The target is a protein from Actinomycetota that contains a resolvase/invertase-type recombinase catalytic domain. The sequence used here may be just one domain of it.

Target sequence: MRVVGYIREPSVPADTETAFVQSERIRRWTAEYGHQLIAVCRDVAAADGEASRDGYRALLGILGTGDVDAVVVASLEALSPDKVLQEIMIKDLRSRGVTVVSTDPEDVAELADTEAAPLRVLVRDVLARLDRYREEMAVVEAPTPVPARDLVVELLPAEEPPVWGPHESATHTARPSA

The site is mostly helical. It combines a long stretch of interspersed hydrophobic and charged side chains with a short segment from earlier in the chain. The binder is a 78-residue minibinder with three helices.

Starting binder: MSKEGESKEEKRERYKKEMREQLDEKLEKIAEKEGIEPDEELRNLFKELADNILDMSEDQLREMFKRIFEHVERLKRR

In silico complex, binder last:
């Protein structure tokens, strides 16, 4: 697989998650499974209150090339110490066509076993059901083929509560969608 | 107003009802697995989530989940 790593150095040296340790775990994982590590995007947690996610934005930019199979993190805590935000970020990454991988065996078990993390499962199920509702309502609410433009939303179908596709022009319908 | 056999309002009501039922089941499972007894405040948090889920922004939803997580942790320490 072609994979991109994501690293977030904590603002307080906790005990486990230096950028070096995270990088080493990602490199070992990719080598062990014979994957191609094409980039590593890096953030430093800001203590100031404004989220500095320049590394995460760079990651999303690389995913936009469409040539990445997975995002790998040393642990899910690299995405965020907040488990709710972890689930939101995982959902966002998956909607962009990549799998999310953690090198931490406990994270792998938690993601695979819905019984082990009931609060995480709560968040995931609510977000998924909300997406289904919005998707179903968008189909109902898009009966008029008026060529109105949204920019990026139509390229990534599950981003915001738009009413329908970004533009419906005759030239756009050359490729059928289900 | 939709022209389907189920109106938009009826579909919205059905989703809210189904969400409420699922959240009730989730609350019971969380209580069992976390070893807690749900109090009135936790039940009200789940009810608030169920009643407002379809109108919540992403930030409101995050805040709601954080309140639930924090309250579950408080109950575990008792």
């Amino acid at each position: 697989m072609r994979v991109v790593g994501y690293i977030r150095e904590p603002s307080v040296p906790a005990d486990t998650e230096t950028a070096f340790v995270q990088s080493e775990r990602i490199r070992r994982w990719t080598a062990e499974y014979g994957h191609q590590l094409i980039a590593v995007c890096r953030d430093v947690a800001a203590a100031d209150g404004e989220a500095s996610r320049d590394g995460y934005r760079a990651l999303l930019g690389i995913l936009g090339t469409g040539d990445v199979d997975a995002v790998v993190v040393a642990s899910l805590e690299a995405l965020s110490p907040d488990k709710v935000l972890q689930e939101i970020m995982i959902k966002d990454l998956r909607s962009r066509g990549v799998t999310v991988v953690s090198t931490d065996p406990e994270d792998v078990a938690e993601l695979a076993d819905t019984e082990a993390a009931p609060l995480r499962v709560l968040v995931r199920d609510v977000l998924a059901r909300l997406d289904r509702y919005r998707e179903e309502m968008a189909v109902v609410e898009a009966p008029t083929p008026v060529p109105a433009r949204d920019l990026v939303v139509e390229l990534l179908p599950a981003e915001e509560p738009p009413v329908w596709g970004p533009h419906e022009s005759a030239t756009h319908t050359a490729r059928p969608s289900a | 107003m939709s022209k389907e056999g189920e109106s938009k309002e009826e579909k919205r009501e059905r989703y809210k009802k189904e969400m409420r039922e699922q959240l009730d089941e989730k609350l019971e499972k969380i209580a069992e697995k976390e070893g807690i007894e749900p109090d009135e405040e936790l039940r009200n948090l789940f009810k608030e989530l169920a009643d407002n889920i379809l109108d919540m922004s992403e930030d409101q939803l995050r805040e709601m989940f954080k309140r639930i997580f924090e309250h579950v942790e408080r109950l575990k320490r008792r």

All structures and binding effects here are computed, so treat them as a model's plausible estimates and not as measurements. Each step alters the template, meaning the best design so far, and is judged against it.

## Step 1: I30S

What happens when I30S puts a small polar side chain into the binder's first helix?

Prediction: The substitution is predicted to destabilize the complex and is dropped. Binder I30 rests against target P118, L119 and L122, whereas serine only grazes P118 and L119. The likely cost is leaving this hydrophobic patch poorly covered.

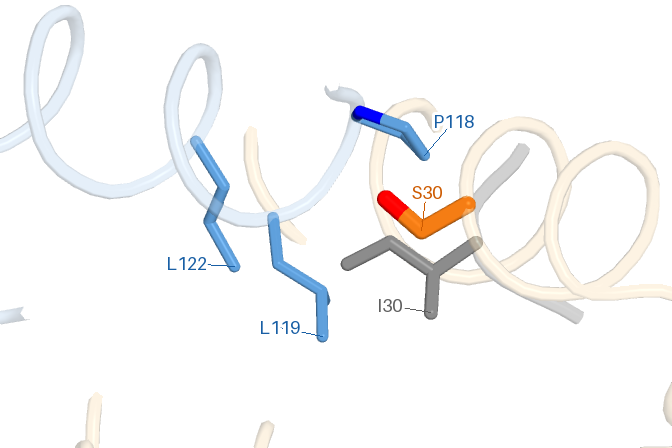
I30S, with the old side chain in gray, the new one in orange, and target P118, L119 and L122 in blue. Here and below, any dashes link polar atoms that lie close in one sampled model; a bond that most other predictions lack is treated as absent in the text.

## Step 2: Y15A

How much does it matter if Y15A removes an aromatic ring from the first helix?

Prediction: Predicted affinity hardly moves, and the template stays. The tyrosine lies against target Y133 and E136 and hydrogen-bonds to E136. Alanine keeps only the Y133 contact, suggesting that the ring and its hydrogen bond add little overall.

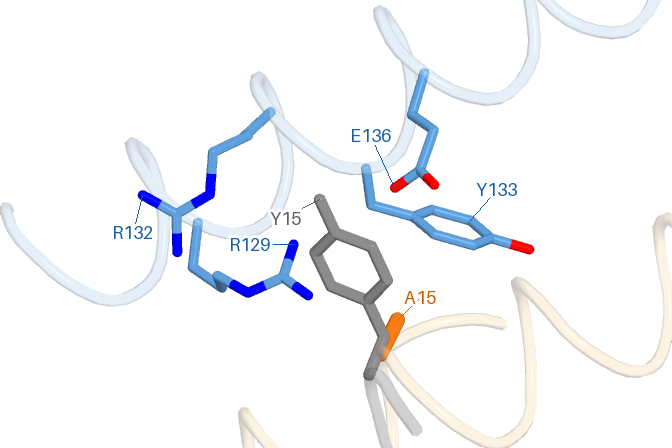
Y15A beside target R129, R132, Y133 and E136.

## Step 3: K8R

Does K8R, trading one positive side chain for another early in the first helix, make a difference?

Prediction: The two designs are about level by the score, so K8 remains. Arginine preserves the salt bridge to target E141 and the contact with M137, while losing the one with V140. Either positive residue appears to suit this spot.

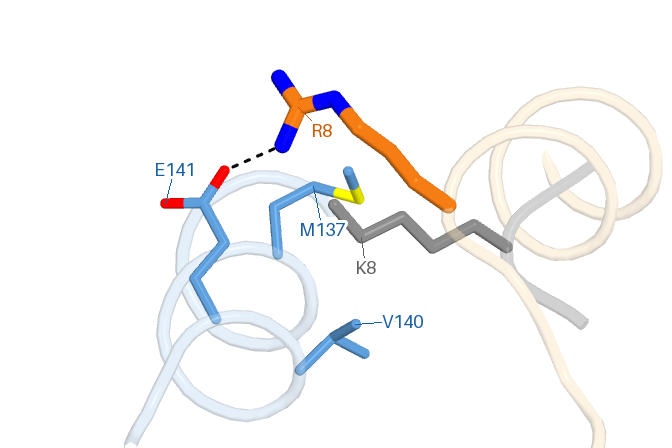
K8R with target M137, V140 and E141.

## Step 4: Y15I, I30M, L61I

What comes of Y15I and I30M in the first helix, together with L61I in the third?

Prediction: There is no clear predicted gain or loss, and none is kept. Binder I15 meets target Y133 and M137 but lacks the hydrogen bond to E136. M30 retains only L119 of its hydrophobic patch, and position 61 stays at the fringe of the interface. Nearby, binder E18 exchanges its salt bridge to target R129 for a hydrogen bond to Y133, so the changes may offset one another.

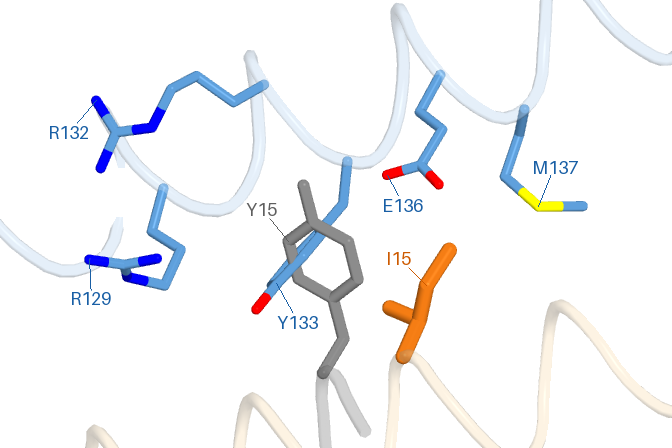
Y15I among target R129, R132, Y133, E136 and M137.

## Step 5: I68L

Will the interface notice when I68L moves a side-chain branch in the third helix?

Prediction: The modelled complex is about as stable as before, and the template stands. Isoleucine only brushes target L119 and L122, and leucine brushes L122 alone. A conservative swap at so marginal a contact probably has little to alter.

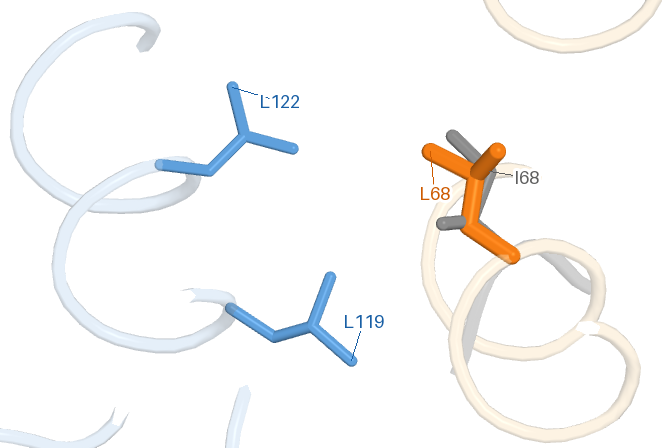
I68L near target L119 and L122.

## Step 6: K26E, K33S, L54Y

Suppose K26E and K33S remove positive charges from the first helix while L54Y adds a ring to the second. What follows?

Prediction: Predicted affinity is essentially unchanged, and the set is left behind. The salt bridges from binder K26 to target D125 and from binder K33 to target E115 disappear, and E26 puts a like charge beside D125. Binder Y54 keeps the contact with target Y133 and adds L130. Either these salt bridges are worth little, as is common on solvent-exposed surfaces, or the added packing compensates.

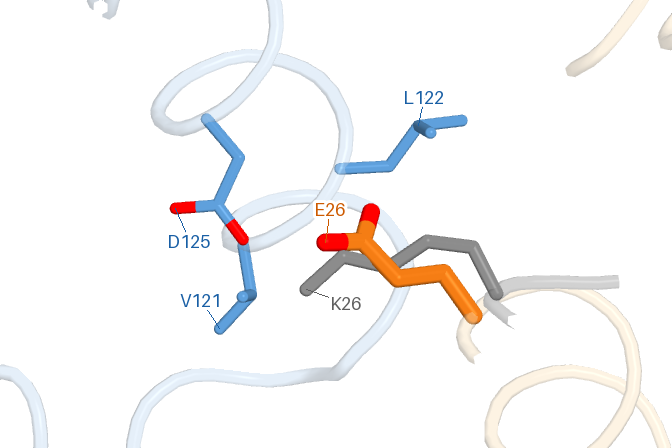
K26E facing target V121, L122 and D125.

## Step 7: K33R

And if position 33 keeps its charge but changes shape, through K33R?

Prediction: By the score it is a near tie, and lysine stays. Both side chains lie along target E115 and P118 and form a salt bridge with E115, so arginine seems to do the same job.

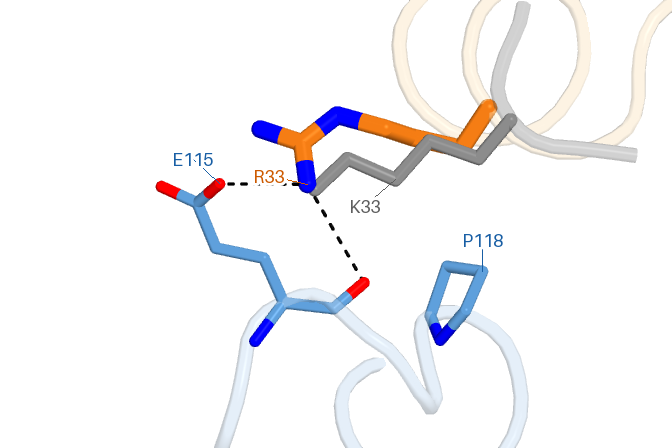
K33R next to target E115 and P118.

## Step 8: Y15F, L23P, K29E

How does the design respond to Y15F, L23P and K29E, all in the first helix?

Prediction: Computed binding holds roughly steady, and the template is retained. Binder F15 contacts target R129, L130 and Y133, with no hydroxyl to offer E136. Positions 23 and 29 lose their faint contacts, and the salt bridges from binder K11 and E18 vanish. Proline also tends to disrupt helices, so the contacts do not explain the absence of a penalty.

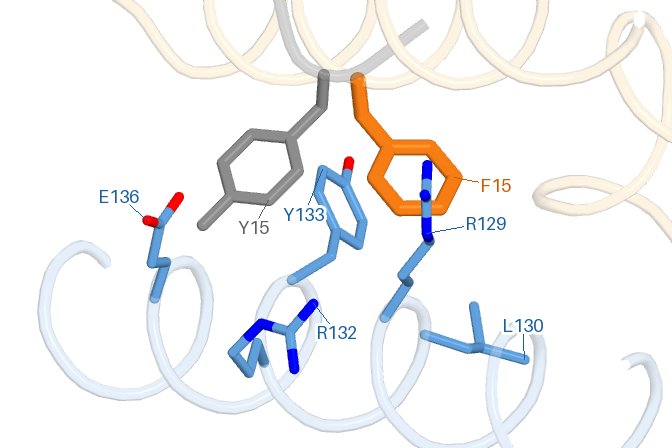
Y15F with target R129, L130, R132, Y133 and E136.

## Step 9: R12H, E58R, R62S

What do you expect from R12H in the first helix, combined with E58R and R62S in the third?

Prediction: The variant is neither superior nor inferior by the score and is not adopted. Binder H12 hydrogen-bonds to target Y133 and binder R58 leans on target I88, where their predecessors made only glancing contact. Binder S62 keeps target V84, loses L85 and hydrogen-bonds to D82. New hydrogen bonds may bring little because they replace bonds to water.

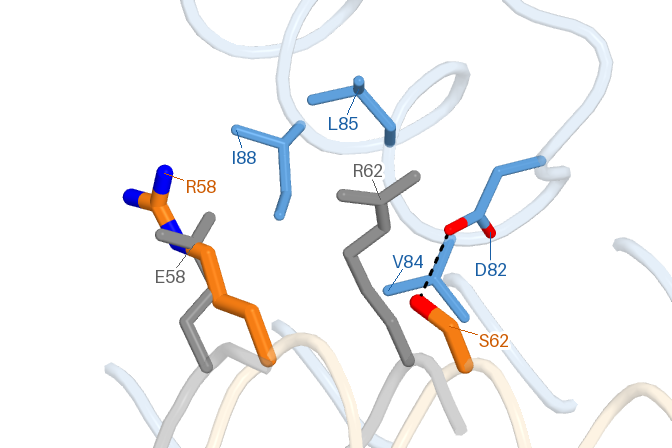
R62S and E58R alongside target D82, V84, L85 and I88.

## Step 10: S2P, K11I, K26H

Where do S2P in the opening loop, and K11I and K26H in the first helix, take the design?

Prediction: Predicted affinity rises, and all three substitutions enter the template. Binder S2 scarcely reaches target V140, but proline settles against E136, V139 and V140. Binder I11 gives up lysine's salt bridge to target E136, still touches E136 and M137, and adds Y133 and V140. Binder H26 replaces the salt bridge to target D125 with a hydrogen bond and gains V121.

Broader nonpolar contact plausibly outweighs the lost charge pairs. Because the substitutions arrive together, none can be credited alone.

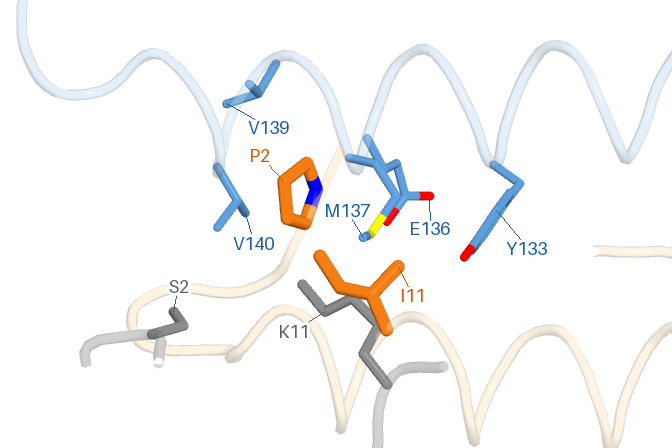
K11I and S2P with target Y133, E136, M137, V139 and V140.

## Step 11: I53A

What is the effect of shortening a hydrophobic side chain in the second helix with I53A?

Prediction: Little changes in modelled stability, and I53 stays. Isoleucine sits against target V126 and L130, while alanine only skims L130. Binder L61 now makes firmer contact with L130, which may make up part of the difference.

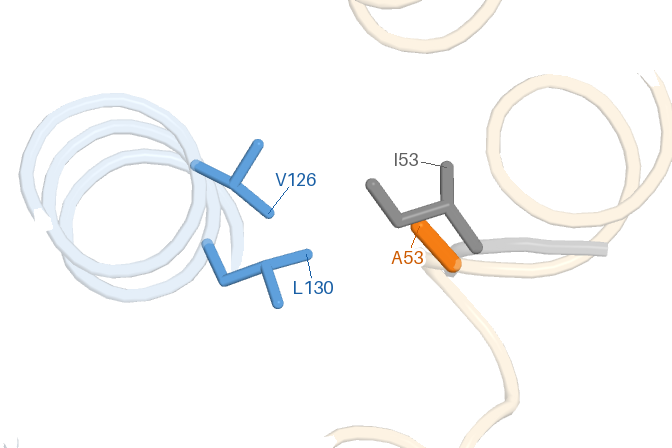
I53A opposite target V126 and L130.

## Step 12: R14A, I30R, F69D

Now R14A removes a charge, while I30R and F69D put charges at hydrophobic contacts. How does the complex fare?

Prediction: It comes out about even by the score, leaving the template as it is. Binder A14 cannot form arginine's salt bridge to target E136, and binder R30 holds only target P118. In the third helix, D69 keeps target L119 but loses K83 and V123. The contacts do not account for this tolerance.

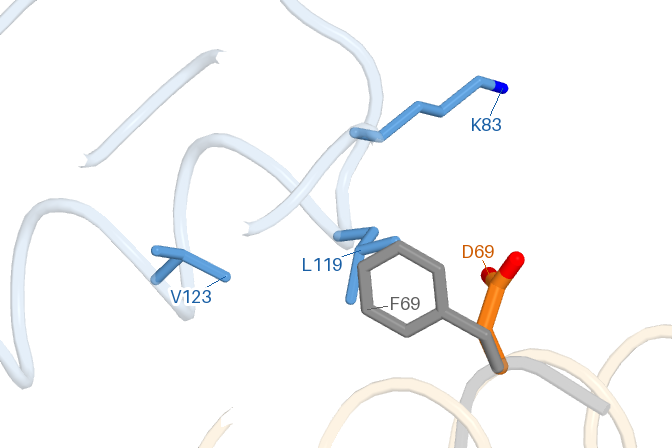
F69D near target K83, L119 and V123.

## Step 13: Y15W, E34A, V72I

Does the balance shift when Y15W and V72I add bulk and E34A takes some away?

Prediction: No appreciable shift in affinity is predicted, and nothing is carried forward. Binder W15 lies against target R129, R132 and Y133 and, like tyrosine, hydrogen-bonds to E136. Binder A34 loses target P118, and binder I72 makes lighter contact with target L119 than valine does. The extra bulk offers no evident advantage in this combination.

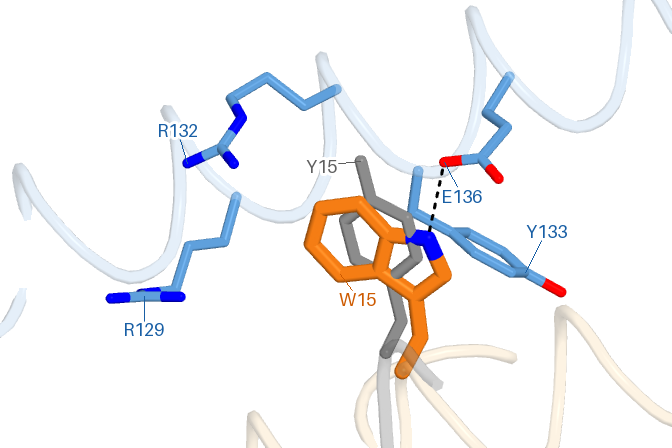
Y15W beside target R129, R132, Y133 and E136.

## Step 14: Y15M, H26K, I30E

What results from Y15M, H26K and I30E along the first helix?

Prediction: This is a predicted loss, so the template is kept. Binder M15 preserves tyrosine's packing without its hydrogen bond, and binder K26 regains the salt bridge to target D125 but loses V121. Binder E30 retains target P118 while leaving L119 and L122.

Glutamate is a reasonable suspect, given the serine result, but it is not isolated here. Arginine loses the same contacts in step 12 without a penalty, so side-chain length, charge or the accompanying substitutions may also matter.

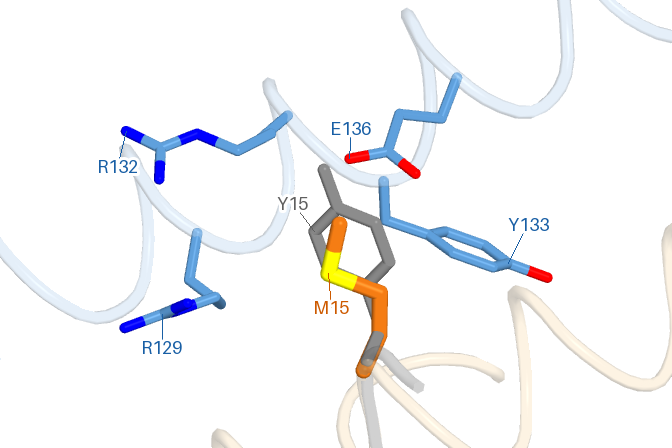
Y15M with target R129, R132, Y133 and E136.

## Step 15: R62I

What if R62I replaces a long, charged side chain in the third helix with a branched, nonpolar one?

Prediction: The substitution is predicted to stabilize the complex by a large margin and joins the template. Arginine touches target V84 and L85 and forms a salt bridge with D82. Isoleucine keeps V84 and L85 and adds I88, while binder K66 takes over the pairing with D82.

Isoleucine probably matches this hydrophobic cluster better, and the charge pair survives through a neighbor. That reading fits step 9, where serine at this position offers little nonpolar surface and its set brings no gain.

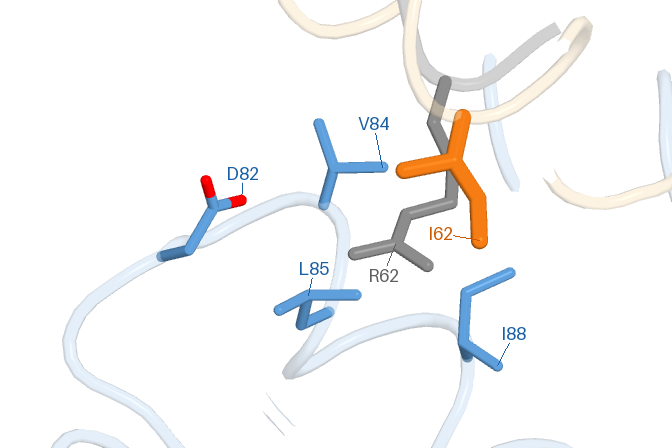
R62I among target D82, V84, L85 and I88.

## Step 16: Y15A, I53A, K66R

How does this template take Y15A and I53A together, with K66R in the third helix?

Prediction: Predicted affinity stays much the same, and the substitutions are set aside. Binder A15 keeps only target Y133, which binder E18 now also engages. Binder A53 loses target V126 but holds L130 and gains a backbone hydrogen bond to R134. Binder R66 maintains the salt bridge to target D82. The larger side chains at 15 and 53 again look dispensable.

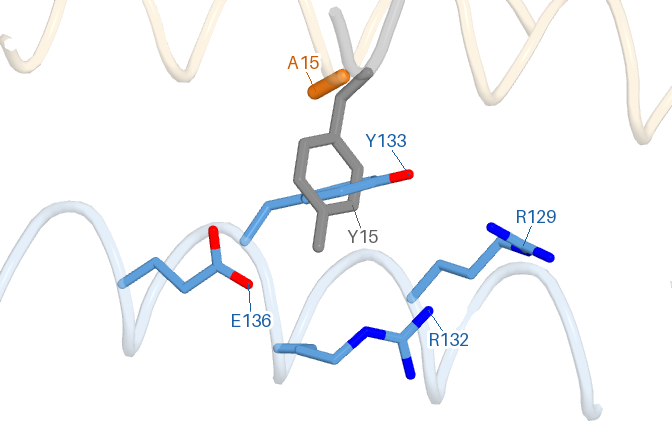
Y15A facing target R129, R132, Y133 and E136.

## The resulting design

The best design is the template from step 15, carrying S2P, K11I, K26H and R62I. It is far superior to the starting binder by the score, and its interface is predicted with confidence.

Final binder: MPKEGESKEEIRERYKKEMREQLDEHLEKIAEKEGIEPDEELRNLFKELADNILDMSEDQLIEMFKRIFEHVERLKRR

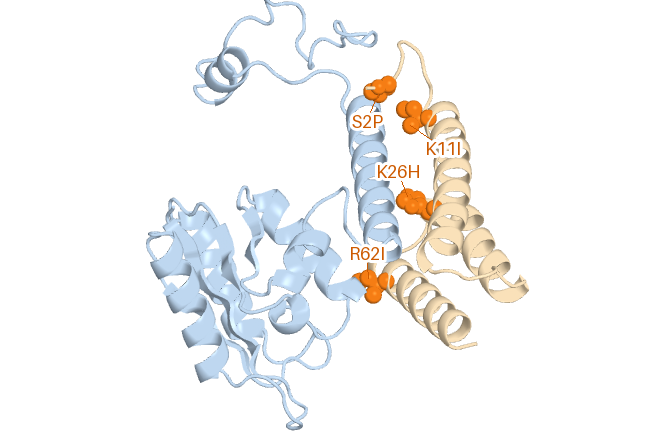
The whole final complex, with the target in pale blue, the binder in pale orange, and side chains that differ from the start as orange spheres.

## What does this target want from a binder?

Above all, the predictions favor a branched hydrophobic side chain at binder position 62, against target V84, L85 and I88, with lysine or arginine at binder position 66 to pair with target D82. They also favor binder P2, I11 and H26 as a group. The proline and isoleucine cover the surface around target V140, and the histidine reaches target V121 and D125.

Binder position 30 is well served by a sizeable nonpolar residue over target P118, L119 and L122, although methionine and even arginine are tolerated in combinations. Binder F46 and F65 add hydrophobic contact around target L122, but are never varied, so their importance is only inferred.

The predictions are permissive at binder positions 15 and 53, and largely indifferent to swapping lysine for arginine. They argue against serine, and possibly glutamate, at position 30, and against keeping arginine at 62 for its salt bridge when isoleucine can cover the hydrophobic cluster there.